Reading an antibody interface with a bacterial TUDOR domain protein

The target is a bacterial hypervirulence associated TUDOR domain-containing protein, or possibly one domain of it. The site spans several strands and loops, takes in residues near both ends of the chain, and is rich in charged side chains.

Target sequence: MAKTFSKGDDVKWNWGNGQAEATVKEVHTERVERQIDGKTKTRNGSEDNPAYVLEQSDGQTVLKLHSELMPDD

The binder is an antibody Fv, starting from this sequence: VH: QVQLVQSGAEVKKPGSSVKVSCKASGYTFTDHAISWVRQAPGQGLEWIGGIVPYFDTANYNAKFQGRVTITVDKSTTTAYMELSSLRSEDTAVYFCARRLRYTGRKAMAVWGQGTTVTVSS VL: DIQMTQSPSSLSASVGDRVTITCKASQSVYFLVAWYQQKPGKAPKFLIYAASTRASGVPDRFSGSGSGTDFTLTISSLQPEDFATYFCQQTDHRPSTFGQGTKLEIK

Backbone model:
Amino acid sequence: MAKTFSKGDDVKWNWGNGQAEATVKEVHTERVERQIDGKTKTRNGSEDNPAYVLEQSDGQTVLKLHSELMPDD
Amino acid sequence: QVQLVQSGAEVKKPGSSVKVSCKASGYTFTDHAISWVRQAPGQGLEWIGGIVPYFDTANYNAKFQGRVTITVDKSTTTAYMELSSLRSEDTAVYFCARRLRYTGRKAMAVWGQGTTVTVSS
Amino acid sequence: DIQMTQSPSSLSASVGDRVTITCKASQSVYFLVAWYQQKPGKAPKFLIYAASTRASGVPDRFSGSGSGTDFTLTISSLQPEDFATYFCQQTDHRPSTFGQGTKLEIK
């Protein structure tokens, strides 16, 4: 089984010409949906490619799949 | 009790490499990232890079990219930082530190005692 | 990179004084600032994280405040063991960066 993130882990992803960062709040191996800025956002998590509910420094929620993320030290 | 114990002082010539070890104990090694920070004499603190042992994934300050390699040995719960192509301005005390999780993000809660690296001809 | 600027660079004070050290970030780091105490020849000691949360075992006389770009560390009644150099750190963005330090000396 591939190694996955846990609640409290820091993660990053490519954004524009740099990288965005966040902290894992939830781990889902199924479809997850959240209201973000008044819009429904979804990710279809699986055991090998979980979906994560992330929180950024400003409190903003972000949904990402494991395949979209890298570990942040 | 959480503890980080570093290898001893090093005296190196310009152009050589140094590898500093950081033995962790008192916690589950894979649960926390390890950061490396240096402090030149009379100067402030500078982040070199860090590693997430669970993923065996290192990240580096761009300033050091290409000269630094950070690794872990999970079986000995030890982190390593190797700095190559040493210059006199690399003379510093090198610290390892364990990062907080959750709300502290990149804060460094537990520090090793430091390893003095002196680069001189 | 986010620059952290501390003020003052050095400060003389007496036991019992209230001292305040400031740290300014070049851009918002929200509440993600940590503070450290360092004595000569020693590793930094973790004092405060998330701007205002004291680390375990840190005396109540140490307090932190601020958000956005402006942060303070306050020592409400200086003790002999508090003479040291103090550093702030932004803990929001990679690479994490530190203030240049504030040396607190006995008057």

Every structure and binding outcome here comes from prediction, and none from measurement. Binder residues carry H: for the heavy chain or L: for the light chain, and are numbered sequentially along each. Residues without a prefix belong to the target. Each step mutates the current lead, the best design so far, which at first is the starting design.

H:F55, in CDR-H2, rests against the target's K3, F5 and P71. What do you predict H:F55->Y does to target engagement? Much weaker engagement is expected. The variant has no reliable modelled pose, so its contacts cannot be read. Tyrosine adds only a hydroxyl, which suggests that this largely nonpolar spot lacks either room or a hydrogen-bond partner for it.

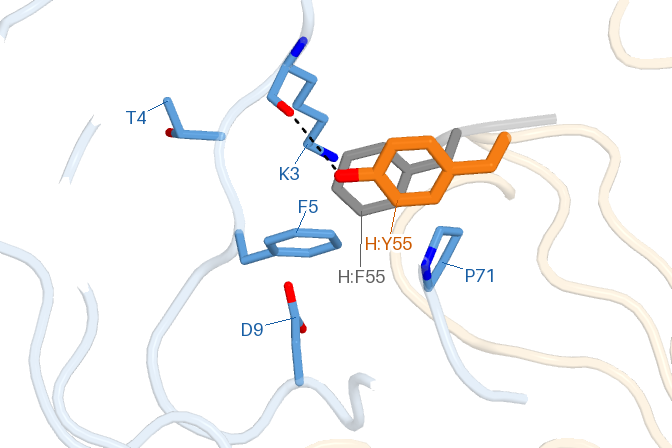
H:F55->Y near K3, F5 and P71, with the old side chain gray, the new one orange and target residues blue. Here and below, any dashes link polar atoms that lie close in one sampled model; only those that persist from model to model count as bonds in the text.

H:R105, in CDR-H3, forms a salt bridge with E21 and a hydrogen bond to S57, while L:Y30, in CDR-L1, lies against S57 and D58. With H:R105->K and L:Y30->L, would you call the result a stronger or weaker binder? Far weaker, by prediction, with no clear placement on the target. Lysine keeps the charge, so arginine's broad hydrogen-bonding tip or the tyrosine ring may matter, but the pair cannot tell us which.

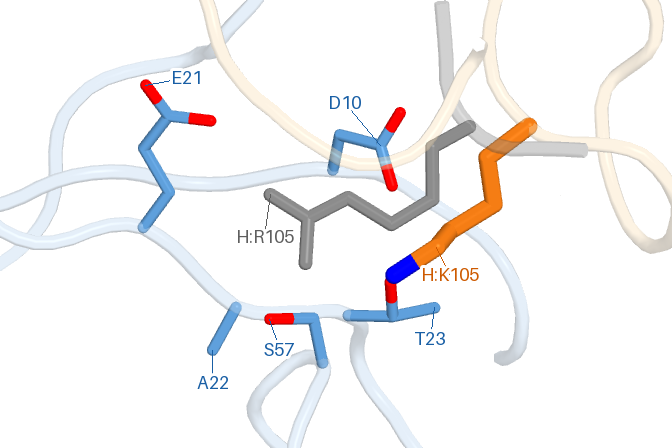
H:R105->K with target residues D10, E21 and S57.

L:R94, in CDR-L3, pairs with D72, hydrogen bonds to Q19 and, through its backbone, to E21, and leans on the like-charged K12. Is the binder worse than the current lead after L:R94->K together with H:R105->V? Yes, it is predicted to bind far worse, and no dependable complex emerges. Valine cannot make arginine's bonds to E21 and S57, and lysine may struggle to hold both Q19 and D72. Either could be responsible.

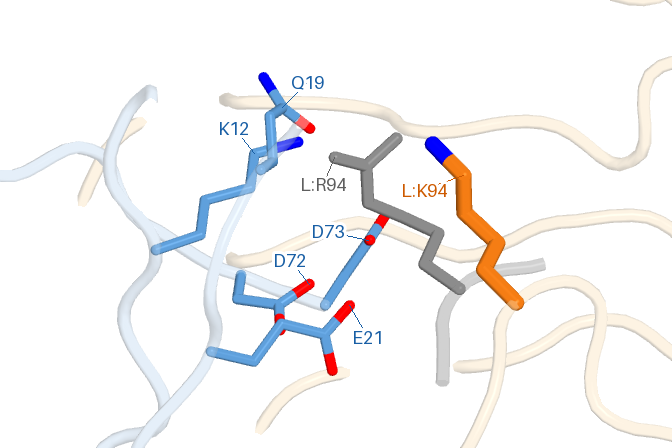
L:R94->K among K12, Q19, E21 and D72.

H:F55->V replaces the ring beside F5 and P71, and L:Y30->W enlarges the one beside S57 and D58. Before they go on an order sheet, do they hurt binding? Yes, predicted binding suffers badly, and the pose is uncertain. Valine may leave a gap, or tryptophan may crowd its neighbors.

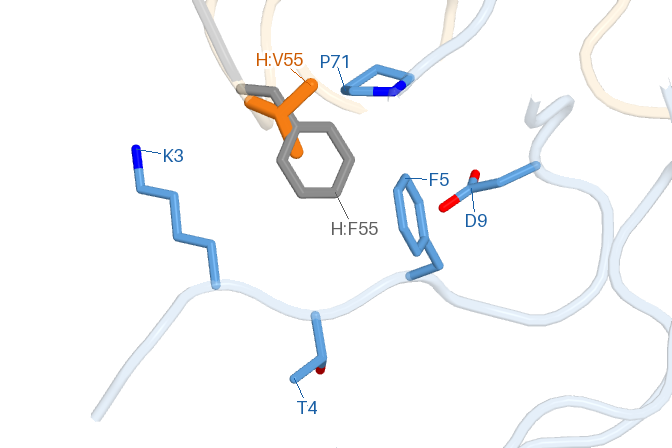
H:F55->V near K3, F5 and P71, laid onto the current lead's pose.

H:R105->H alters only the arginine that links E21 and S57. Is its effect on affinity positive, negative or null? Strongly negative in the model, with no trustworthy pose. Histidine is shorter and mostly uncharged at neutral pH, so this position probably needs arginine's reach, its charged tip or both.

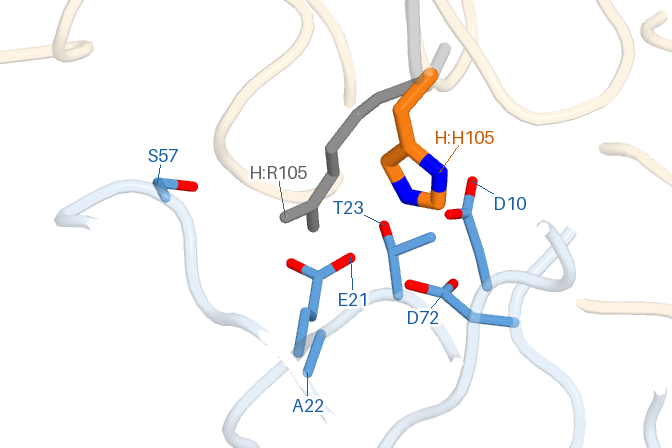
H:R105->H near D10, E21 and S57, laid onto the current lead's pose.

In CDR-L3, L:D92 hydrogen bonds to S57 and L:H93 just grazes E21. Could L:D92->Y with L:H93->K boost binding? No, predicted binding falls sharply, and the complex is poorly defined. A lost hydrogen bond, added bulk or the loop's more positive charge could each contribute.

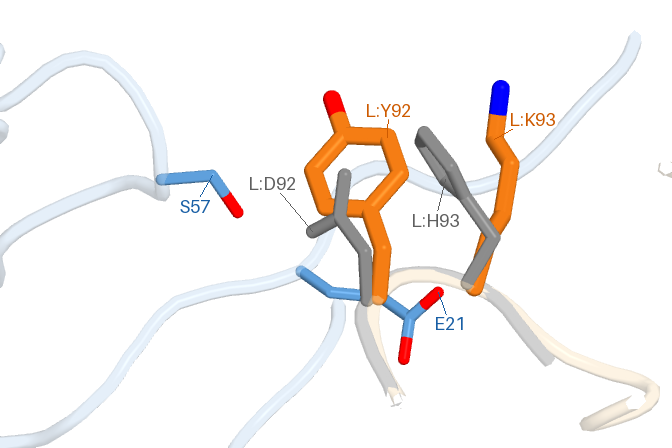
L:D92->Y and L:H93->K with E21 and S57, laid onto the current lead's pose.

H:R99, in CDR-H3, forms a salt bridge with D10, and both touches D73 and hydrogen bonds to its backbone. What follows for engagement from H:R99->Q? Much weaker predicted engagement, without a settled pose. Glutamine can hydrogen bond but is shorter and neutral, which points to a need for a positive charge that reaches D10.

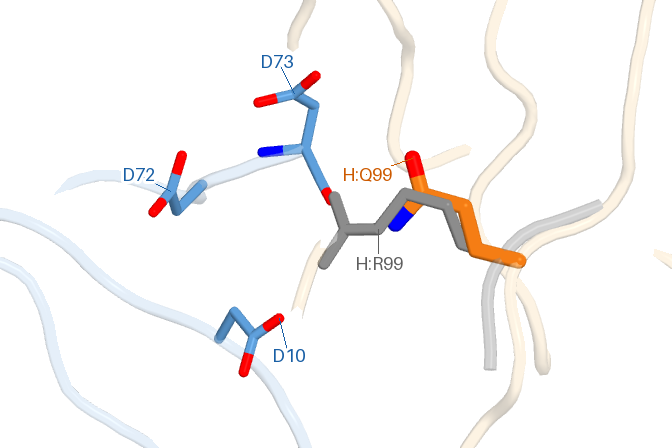
H:R99->Q near D10, D72 and D73, laid onto the current lead's pose.

H:N59, in CDR-H2, hydrogen bonds to K12 and sits against D73. Would H:N59->L, with H:R99->N at the position facing D10, make a stronger or weaker binder? A far weaker one is predicted, and its placement is unclear. Losing the charge at H:99 may suffice, as it seemed to with glutamine, so the leucine cannot be judged separately.

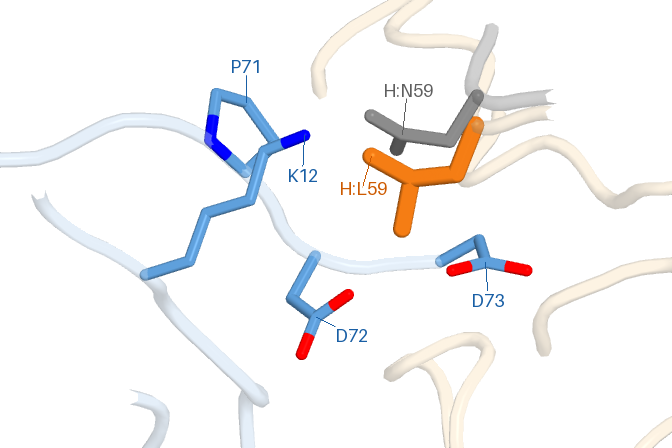
H:N59->L near K12 and D73, laid onto the current lead's pose.

H:T57, in CDR-H2, touches P71. Is the binder worse after H:T57->E together with H:R99->K, again opposite D10 and D73? No, it is modelled to bind about the same, and the current lead stays. H:E57 still meets P71. H:K99 loses the hydrogen bond to the D73 backbone but keeps its packing there and the D10 salt bridge, supporting the idea that a long cation is what counts.

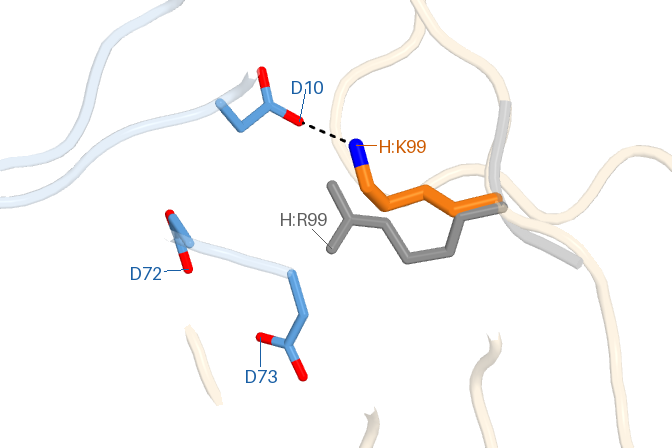
H:R99->K with D10, D72 and D73.

H:Y54, in CDR-H2, lies along K3 and hydrogen bonds to it through its own backbone. Would ordering H:Y54->R cost any binding? No, the mutation is essentially neutral by prediction, and it is not kept. Arginine gives up the K3 contacts for a salt bridge with D9, apparently an even trade.

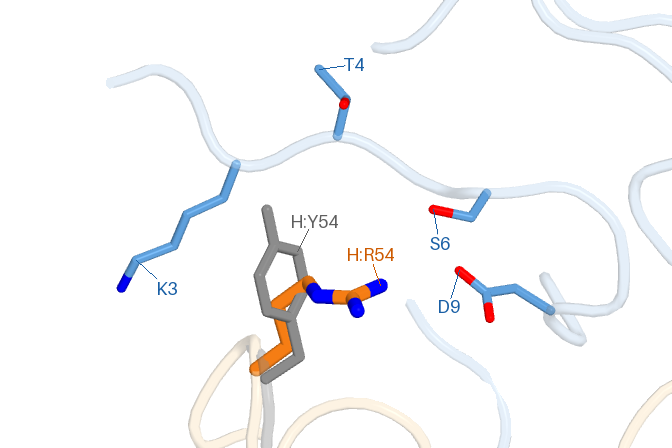
H:Y54->R near K3, T4 and D9.

H:F55->S and L:Y30->D put small polar groups where one ring meets K3, F5 and P71 and another meets S57 and D58. Is the effect on affinity positive, negative or null? The computed effect is strongly negative, with no convincing pose. Serine may forfeit nonpolar packing, and aspartate may repel D58, though their shares cannot be separated.

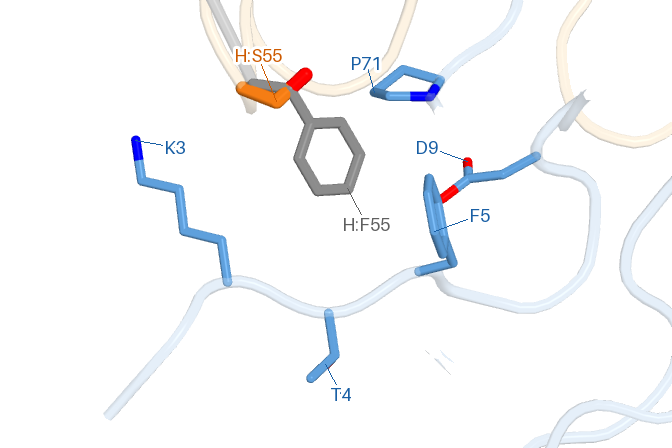
H:F55->S near K3, F5 and P71, laid onto the current lead's pose.

H:Y102, in CDR-H3, covers K7 and G8 and shares a backbone-to-backbone hydrogen bond with G8. Could H:Y102->N, with L:D92->Y beside S57, strengthen binding? No, it is expected to weaken greatly, and the model cannot place the binder reliably. Asparagine offers less packing surface, but L:D92->Y also appeared in an earlier losing pair and may account for the drop.

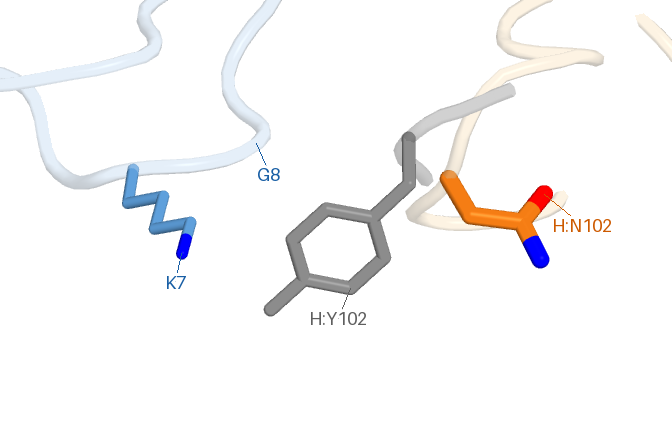
H:Y102->N with K7 and G8, laid onto the current lead's pose.

What do you predict for L:D92->Y alone, replacing the aspartate that hydrogen bonds to S57? Much weaker modelled engagement, again with an uncertain pose. A bulky ring probably fits poorly where a small acid served. This mutation could explain both losing pairs that contained it, so they say little about their other mutations.

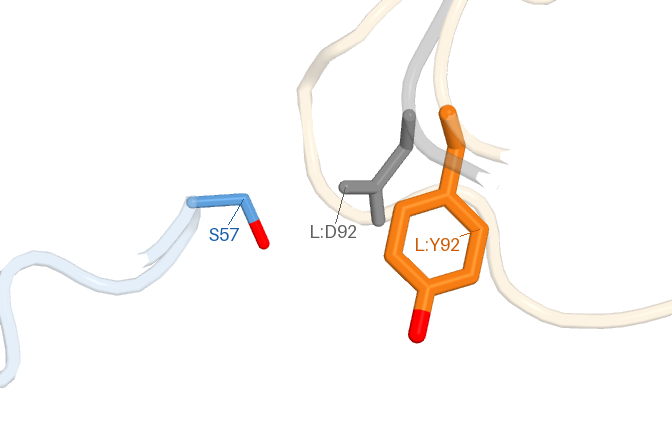
L:D92->Y beside S57.

L:L32, in CDR-L1, only brushes S57. Does L:L32->Y give a stronger or weaker binder? Neither, as predicted binding is comparable, and the starting design remains the current lead. Tyrosine now presses against S57, but H:R105 loses its salt bridge with E21, so gain and loss may cancel.

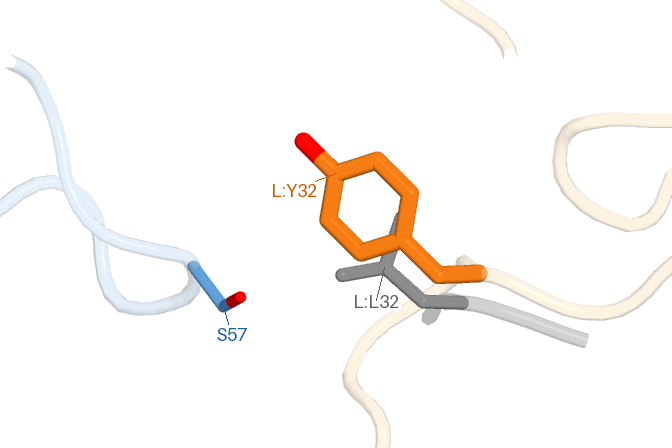
L:L32->Y beside S57.

H:T57->Y puts a ring in place of the threonine that touches P71. Is this binder worse than the current lead? No, it is predicted to bind better, and the mutation is carried forward. H:Y57 reaches K12 as well as P71, and L:R94 gains a salt bridge with E21. The ring probably covers surface that neither threonine nor glutamate engaged.

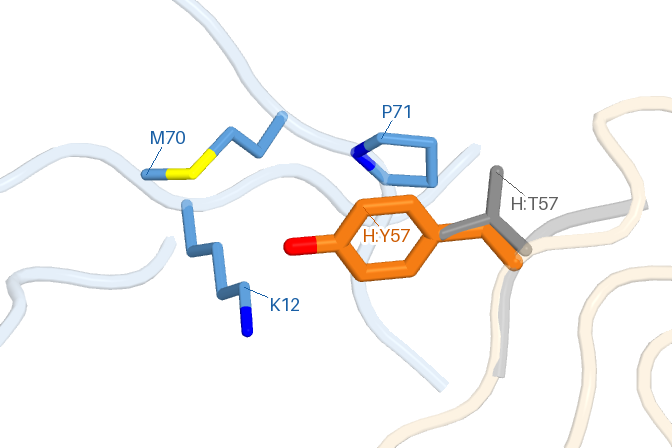
H:T57->Y with K12, M70 and P71.

With H:Y57 in place, H:R99->K revisits the arginine facing D10 and D73, while L:F31->N replaces a CDR-L1 ring that scarcely meets S57. Would ordering this pair hurt binding? No, it helps in the model, and both mutations join the current lead. H:K99 keeps the D10 salt bridge and D73 packing but loses the backbone hydrogen bond, and L:N31 makes no consistent target contact. These contacts do not explain the gain, and neither mutation can be credited alone.

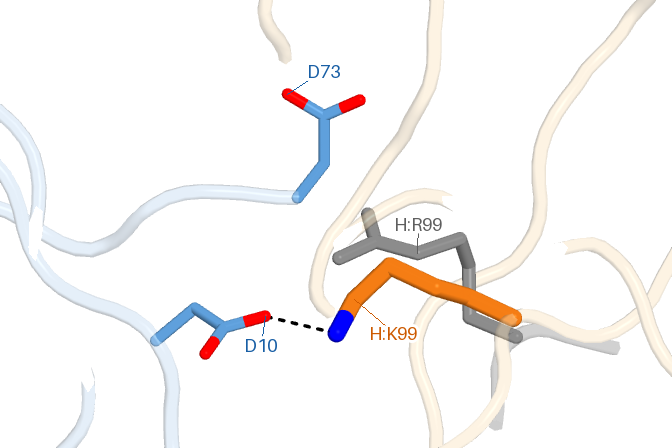
H:R99->K with D10 and D73.

H:Y54->K changes the tyrosine lying along K3, and L:H93->K the histidine grazing E21. Is their effect on affinity positive, negative or null? Positive, by prediction, and both are kept. H:K54 stays against K3, hydrogen bonds to the T4 backbone and forms a salt bridge with D9. L:K93 still only grazes E21, while H:R105 gains a salt bridge with D10. Unlike arginine at H:54, lysine reaches D9 without leaving K3, a plausible reason for the gain, although it was not tested alone.

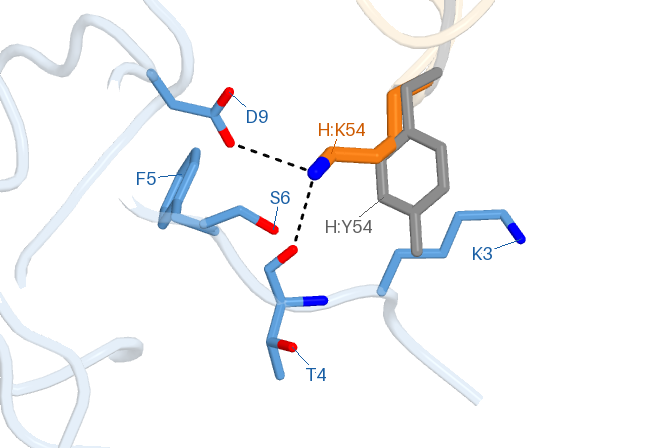
H:Y54->K near K3, T4 and D9.

The best design of the series carries H:Y54->K, H:T57->Y, H:R99->K, L:F31->N and L:H93->K. It is predicted to bind far better than the start, and its interface is modelled with confidence.

Final sequence: VH: QVQLVQSGAEVKKPGSSVKVSCKASGYTFTDHAISWVRQAPGQGLEWIGGIVPKFDYANYNAKFQGRVTITVDKSTTTAYMELSSLRSEDTAVYFCARKLRYTGRKAMAVWGQGTTVTVSS VL: DIQMTQSPSSLSASVGDRVTITCKASQSVYNLVAWYQQKPGKAPKFLIYAASTRASGVPDRFSGSGSGTDFTLTISSLQPEDFATYFCQQTDKRPSTFGQGTKLEIK

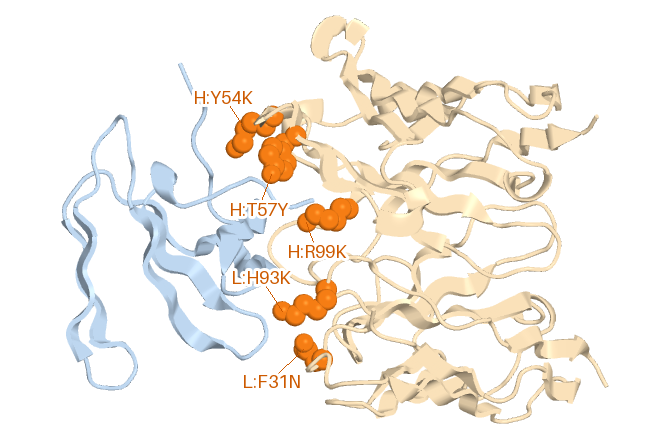
The whole final complex, with the target pale blue, the binder pale orange and side chains that differ from the start as orange spheres.

Against this target, the predictions favor long, positive side chains facing the acidic residues. H:99 takes lysine or arginine opposite D10, H:105 does best with arginine spanning D10, E21 and S57, and lysine at H:54 links K3, T4 and D9. H:R101 and H:K106 add salt bridges to D9 and to E21 and D72 respectively, though neither was varied.

They also favor aromatic packing around P71, with phenylalanine at H:55 and tyrosine at H:57, and a small acid, aspartate, at L:92 beside S57. H:N59, H:Y102, L:Y30 and L:R94 make contacts worth keeping, but they were changed only in pairs, so their individual importance is uncertain. The clearest things to avoid are a shorter, neutral residue at H:99 or H:105, an added hydroxyl on the H:55 ring, and a bulky ring at L:92.